The surface covered by this nanobody is a helical face of a RelE/ParE family toxin, from a type II toxin-antitoxin system of Hyphomicrobiales. Aromatic and leucine side chains form a hydrophobic patch there, with several aspartates alongside.

The target sequence is: MGKLHYSRQAREDLFDIWLYVALHHSDALADAIYDRIAERCARLAAHPKLGALRSDIGPEARALVVERWLVLYRVTDYGAQVVRVIDGARDISMIGWNPE

The starting nanobody is: EVQLVESGGGLVQPGRSLTLSCAASGFTFSDYLVTWYRQAPGKQRELVAFIVGDRIEYADSVKGRFTISRDNAKNSIYLQMNSLRPEDTALYYCAATEIYTPPRSSSFGYWGQGTQVTVSS

Here is the predicted structure of the unmutated complex.
């Protein structure tokens, strides 16, 4: 059983998603979206290879699709690190991959 | 213990201004995410304004009319409300949670009692 870590950028991505939905729709919907993403990400602790390899995005990059969202992460010694959480409809070539 | 106390509400005519304040005790603002919410009778509550560190955001319905600010020396958050409209009538209250807590509405562990704003001619 591994551990799941969110990078600083991933935490900012999740916060941005929550805040946008809360400000423009409702905090109930924002909570629901956050919870679904977090629940799917939590599975990476025990199953870090669930997402497909995405070497086009970056070295060791993997992607897990959660509805319209794309969770970009990597496998680590302790389990997994979520690096970005982005809108899956965006141009992938514009994504910065910087796991820190 | 963390406490939040709102003040500054009242009855005003449309087009006038009010400043709401939220005074905090028991925490350092730099460690907390603070928001203003409002709720009109029979309606769902609505996130109005948000501040954490230097980041400030507003709901579309108030953008350009409302300004949130912070005074660290007084450990207070303010909401300057200009060009008030009848649809701004609501109970206004502030809420806070730790910055490192996941951003969920249920994670707001501290709420004020609210201050009533009524905009009518």
């Amino acid at each position: 059983m591994g551990k799941l870590h969110y990078s600083r950028q991933a935490r900012e991505d999740l916060f941005d998603i929550w805040l946008y939905v809360a400000l423009h729709h409702s905090d109930a919907l924002a909570d629901a979206i956050y919870d679904r993403i977090a629940e799917r990400c939590a599975r990476l602790a025990a199953h870090p290879k669930l997402g497909a390899l995405r070497s086009d995005i970056g070295p060791e990059a993997r992607a897990l699709v959660v509805e319209r969202w794309l969770v970009l992460y990597r496998v680590t010694d302790y389990g997994a690190q979520v690096v970005r959480v982005i809108d899956g409809a965006r141009d992938i070539s514009m994504i910065g991959w910087n796991p820190e | 213990e963390v406490q939040l106390v709102e003040s500054g509400g009242g009855l005003v005519q449309p087009g006038r201004s009010l400043t709401l304040s939220c005074a905090a005790s028991g925490f350092t603002f730099s460690d907390y995410l603070v928001t203003w919410y409002r709720q009109a009778p029979g309606k769902q509550r609505e996130l109005v304004a948000f501040i954490v560190g230097d980041r400030i955001e507003y709901a579309d319905s108030v953008k350009g009319r409302f300004t949130i600010s912070r005074d660290n020396a007084k450990n207070s958050i303010y909401l300057q409300m200009n060009s008030l409209r009848p649809e701004d009538t609501a109970l206004y209250y502030c809420a806070a949670t730790e910055i490192y807590t996941p951003p969920r509405s249920s994670s707001f562990g501290y709420w004020g009692q609210g201050t009533q704003v009524t905009v009518s001619s």

Residues are numbered sequentially along each chain, without an antibody numbering scheme. All structures and binding changes are computed rather than measured, reflecting how a predictive model rates each variant's interface.

At the outset, the binder's CDR3 loop sets Pro103 against target Phe15, Trp18 and Tyr34, while Arg104 and Ser105 reach target Asp35 and Asp31. CDR2 and the nearby framework cover target Leu19 and Leu23. Each design is made from, and compared with, the parent sequence, meaning the best one so far. Its mutations carry forward only if it becomes the new parent.

The first design changes Pro103 to Asp and Phe108 to Tyr, and predicted binding is weaker. Both original residues rest against target Trp18, and the proline's backbone also hydrogen bonds to it. The variant cannot be placed reliably on the target, so its contacts are unknown. A charge among aromatic rings is plausibly costly, though either mutation could contribute.

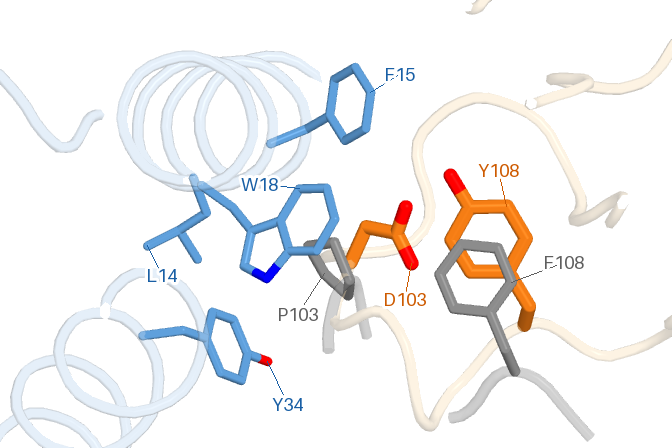
Pro103 to Asp and Phe108 to Tyr beside target Leu14, Phe15, Trp18 and Tyr34, with old side chains gray, new ones orange and target residues blue. Each close-up shows one of several predicted models, with close polar atoms joined by dashes; some don't hold up in repeat predictions, and the text doesn't count them.

Mutating Glu57 to Asp and Ala59 to Tyr in CDR2 leaves computed binding about the same. The shorter Asp57 keeps target Leu23 but no longer reaches Leu19, while Tyr59 lies against Leu23, which alanine only grazed. These and other small exchanges may cancel, and the parent sequence stays.

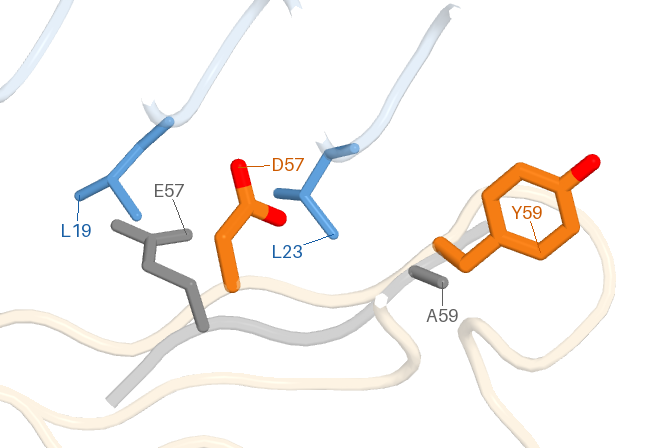
Glu57 to Asp and Ala59 to Tyr, with target Leu19 and Leu23.

With Ala59 to Met and Thr97 to Met, predicted affinity increases. Met59 settles against target Leu23, whereas position 97, in CDR3, has no persistent target contact before or after. Added hydrophobic contact may help, but Tyr59 also reached Leu23 without a net gain, so the cause is uncertain. This design becomes the parent sequence.

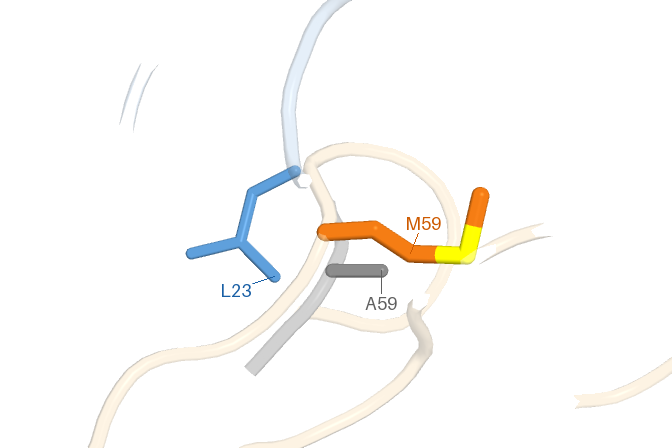
Ala59 to Met, with target Leu23.

The next design changes Arg55 to Tyr and Ser105 to Lys, and computed binding goes down sharply. In CDR2, tyrosine gives up the arginine's salt bridge to target Asp16. Lys105 keeps the backbone hydrogen bond to target Asp31 but lacks the one made by the serine hydroxyl. Binder Phe50 also trades target Phe15 for Leu23. Losing two polar links together may explain the size of the drop.

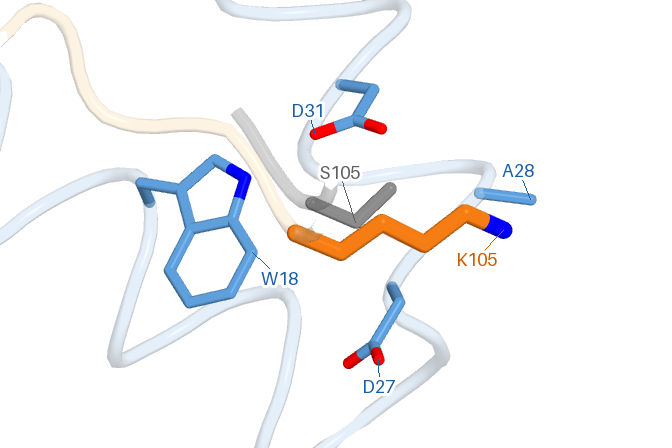
Ser105 to Lys, with target Trp18, Asp27, Ala28 and Asp31.

Combining Arg55 to Phe, Arg104 to Lys and Ser105 to His is expected to reduce affinity. Lys104 preserves the salt bridge to target Asp35. Phe55, however, exchanges the bridge to target Asp16 for contact with Leu19, and the side chain of His105 hydrogen bonds to target Asp27 instead of Asp31. The same two links are missing as in the previous design, and the replacements apparently do not compensate.

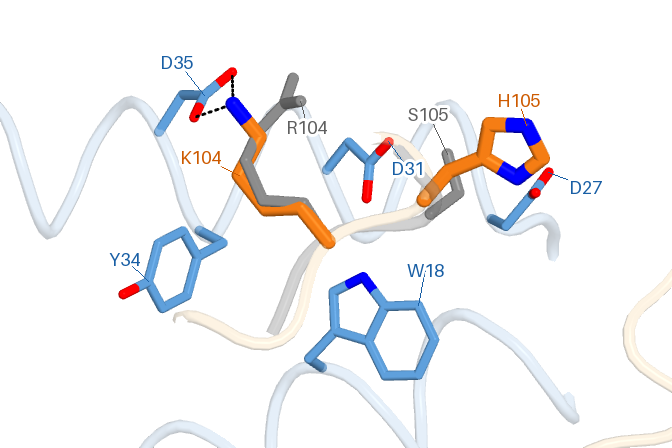
Arg104 to Lys and Ser105 to His, with target Trp18, Asp27, Asp31, Tyr34 and Asp35.

When CDR2 takes Phe50 to Tyr and Val52 to Arg, predicted binding is stronger. Valine made no lasting contact, but Arg52 lies against target Phe15 and forms a salt bridge with Asp16. Arginine suits such a boundary, offering a long stem to the ring and a positive tip to the acid. Tyr50 keeps target Leu19 and swaps Phe15 for Leu23, while binder Met97 now meets target Phe15. The arginine is a likely contributor, though its effect is not isolated. Both mutations enter the parent sequence.

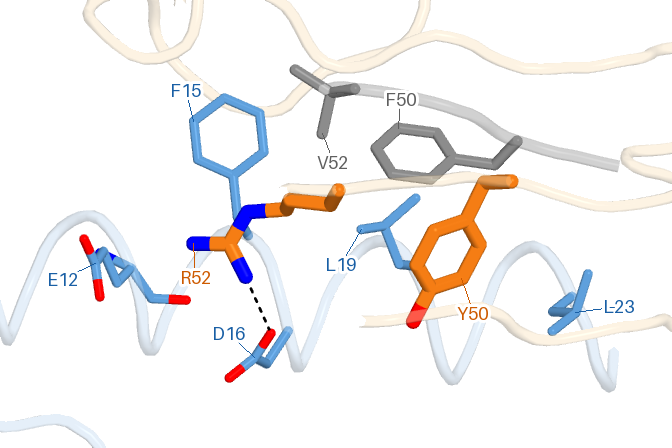
Phe50 to Tyr and Val52 to Arg, with target Glu12, Phe15, Asp16, Leu19 and Leu23.

After Glu57 to Val, Thr101 to Met and Ser105 to His, predicted affinity decreases. Val57 makes fuller contact with target Leu23, and Met101 in CDR3 only skims target Arg11 and Phe15. His105 again replaces the side-chain hydrogen bond to target Asp31 with one to Asp27. The recurrence suggests that the small serine fits this spot better.

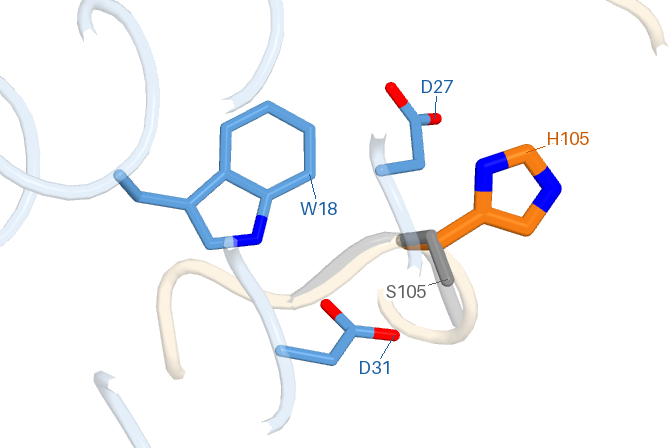
Ser105 to His, with target Trp18, Asp27 and Asp31.

A design carrying Tyr50 to Arg, Arg55 to Lys and Tyr100 to Asn has weaker predicted binding. Arg50 and Lys55 both form salt bridges with target Asp16, which Arg55 hardly reaches in this parent. Position 50 loses target Leu23, and Asn100 in CDR3 loses a faint contact with target Arg11. Since binder Arg52 already pairs with that aspartate, more positive charge may not repay the lost hydrophobic contact.

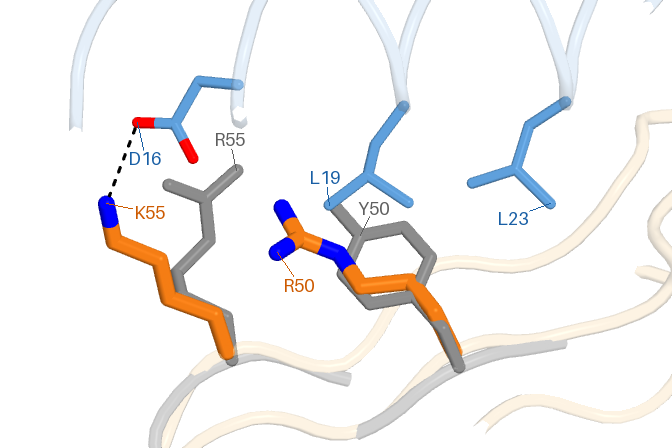
Tyr50 to Arg and Arg55 to Lys, with target Asp16, Leu19 and Leu23.

Changing Arg52 to Lys and Met59 to Trp sends computed binding down. Lys52 retains target Phe15 and Asp16, adding Leu19 and a salt bridge to Glu12. Trp59, like methionine in this parent, only brushes target Leu23, but framework Asp60 loses its hydrogen bond to target His24. The bulky ring may disturb its neighbor, since the lysine's contacts offer no explanation.

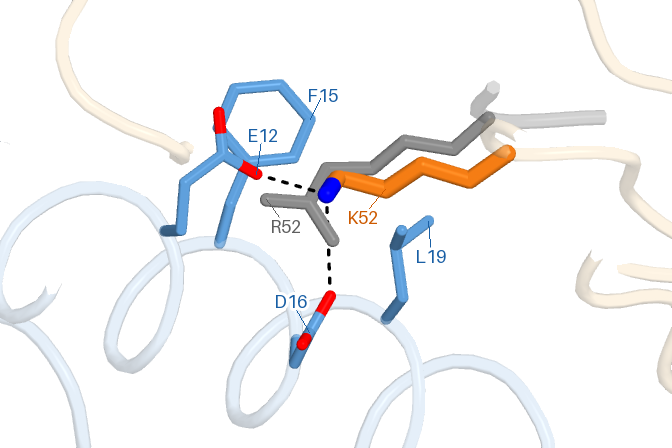
Arg52 to Lys, with target Glu12, Phe15, Asp16 and Leu19.

With Leu33 to Arg in CDR1 and Arg104 to Tyr, predicted affinity is essentially unchanged. Arg33 keeps target Phe15 and trades Leu19 for a salt bridge to Glu12, while binder Arg52 loses its bridge to target Asp16. Tyr104 still lies against target Tyr34 and holds Asp35 through a hydrogen bond in place of a salt bridge. Gains and losses seem to balance, and neither mutation is kept.

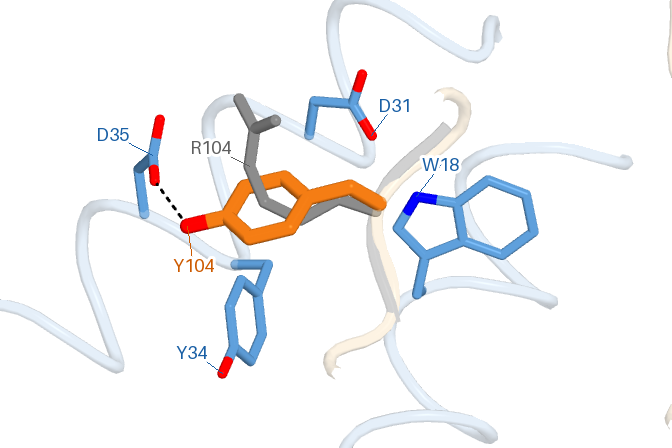
Arg104 to Tyr, with target Trp18, Asp31, Tyr34 and Asp35.

Pairing Tyr50 to Ile with Pro103 to Asp is expected to reduce affinity. Ile50 reaches target Leu19 but not Leu23. Where proline nestled among target Leu14, Phe15, Trp18 and Tyr34, aspartate finds no stable partner. The nanobody shifts on the target, and its Arg52 salt bridge disappears. This fits the idea that the aromatic patch accommodates a carboxylate poorly.

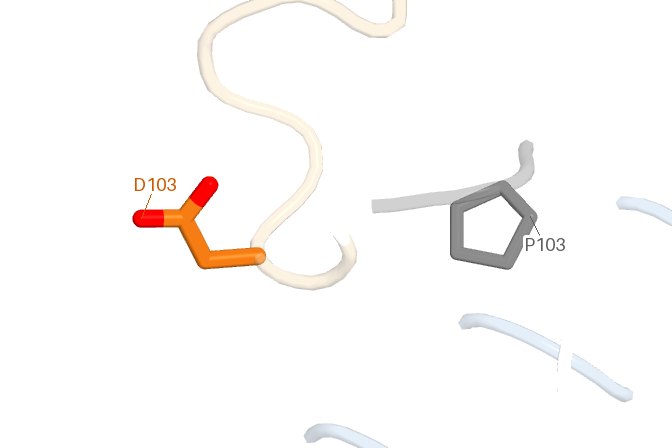
Pro103 to Asp, with the old binder laid onto the new pose and no target residue near enough to draw.

Next come Met59 to Trp and Ile99 to Leu, and predicted affinity decreases. Either residue at 99, in CDR3, merely grazes target Phe15. Trp59 now rests on target Leu23 and hydrogen bonds to its backbone, yet binder Asp60 again loses target His24. Both tryptophan designs share that loss, suggesting that a large side chain can cost more nearby than it gains directly.

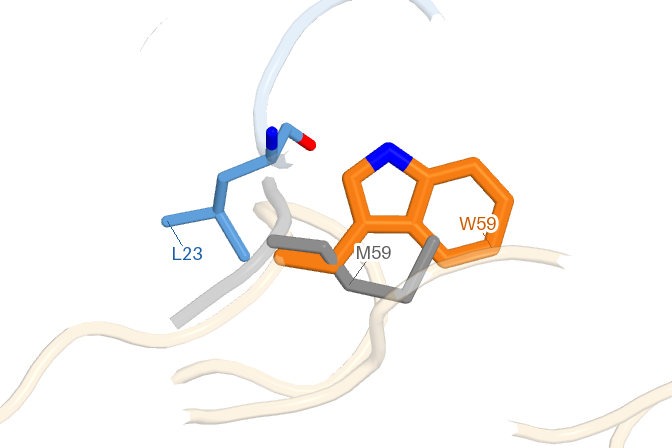
Met59 to Trp, with target Leu23.

Mutating Tyr58 to Ile and Phe108 to Met makes predicted binding weaker. Position 58 in CDR2 stays at the margin of the interface, although binder Tyr50 loses target Leu23. Met108 scarcely reaches target Trp18, against which phenylalanine sat. A flexible chain may be a poor substitute for that contact between aromatic rings.

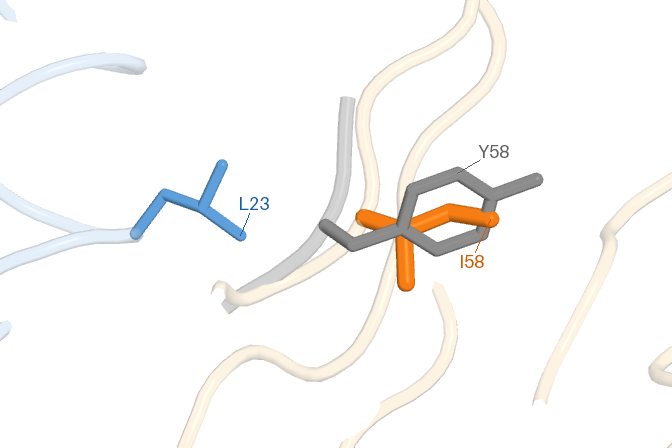
Tyr58 to Ile, with target Leu23.

With Arg55 to Glu, Met59 to Ala and Ile99 to Leu, computed binding goes up. Positions 59 and 99 remain in only glancing contact with target Leu23 and Phe15, respectively. Glu55 replaces a marginal contact with a negative charge close to target Asp16, which would ordinarily repel it. The contacts do not explain this gain. All three mutations pass into the parent sequence, restoring the original alanine at 59.

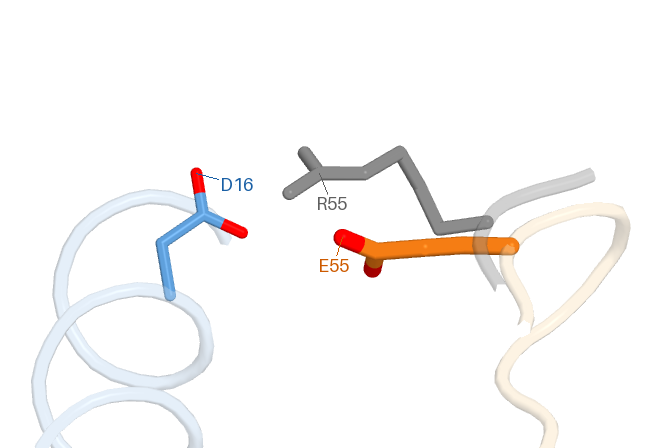
Arg55 to Glu, with target Asp16.

Changing Pro103 to Asp and Arg104 to Val gives far weaker predicted binding. Of the proline's hydrophobic contacts and backbone hydrogen bond, only a light touch on target Tyr34 remains. Val104 loses both that tyrosine and the salt bridge to target Asp35, and binder Arg52 and Met97 leave target Phe15. Removing two adjacent anchors probably unseats the loop.

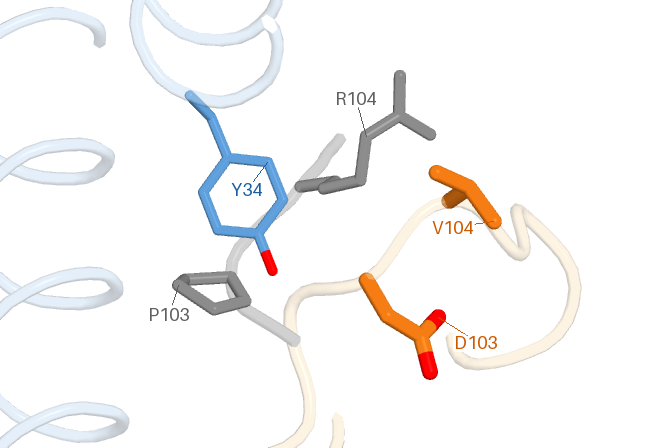
Pro103 to Asp and Arg104 to Val near target Tyr34, with the old binder laid onto the new pose.

For Tyr50 to Phe, Arg52 to Ile and Tyr100 to Arg, predicted affinity decreases. Phe50 keeps target Leu19 and Leu23, and position 100 still only skims target Arg11. Ile52 preserves contact with target Phe15 and Leu19 but cannot form the salt bridge to Asp16. That is the clearest difference, suggesting that charge at 52 matters as well as bulk.

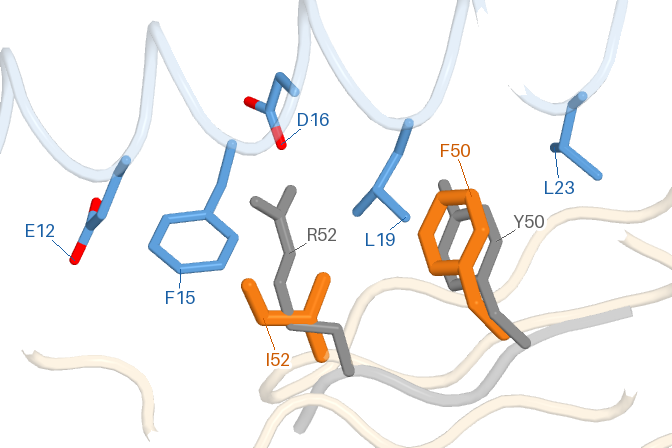
Arg52 to Ile and Tyr50 to Phe, with target Glu12, Phe15, Asp16, Leu19 and Leu23.

The best design overall carries Phe50 to Tyr, Val52 to Arg, Arg55 to Glu, Thr97 to Met and Ile99 to Leu. Its predicted binding is much stronger than that of the starting nanobody, and its interface is modelled with moderate confidence.

Its sequence is: EVQLVESGGGLVQPGRSLTLSCAASGFTFSDYLVTWYRQAPGKQRELVAYIRGDEIEYADSVKGRFTISRDNAKNSIYLQMNSLRPEDTALYYCAAMELYTPPRSSSFGYWGQGTQVTVSS

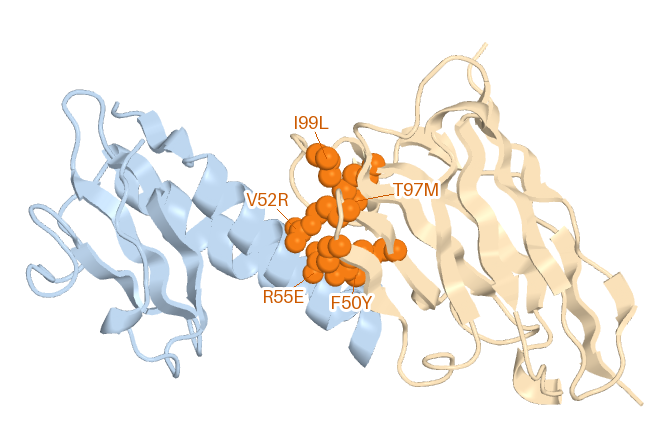
The whole final complex, with the target pale blue, the binder pale orange and side chains that differ from the start as orange spheres.

On this target, the predictions favor a binder that covers the hydrophobic patch and gives the bordering aspartates well-placed partners, although every assignment is inferred from mutations made in groups. In CDR3, they favor Pro103 among target Leu14, Phe15, Trp18 and Tyr34, Phe108 against target Trp18, and the small Ser105 hydrogen bonded to target Asp31. Position 104 suits a long side chain, such as arginine, that can lie on target Tyr34 and bond to Asp35. In CDR2, they favor an aromatic ring at 50 over target Leu19 and Leu23, and arginine at 52 spanning target Phe15 and Asp16. They disfavor aspartate at 103, lysine or histidine at 105, tryptophan at 59 and purely hydrophobic residues at 52 or 104, as well as extra positive charge near target Asp16 that comes at the expense of hydrophobic contact.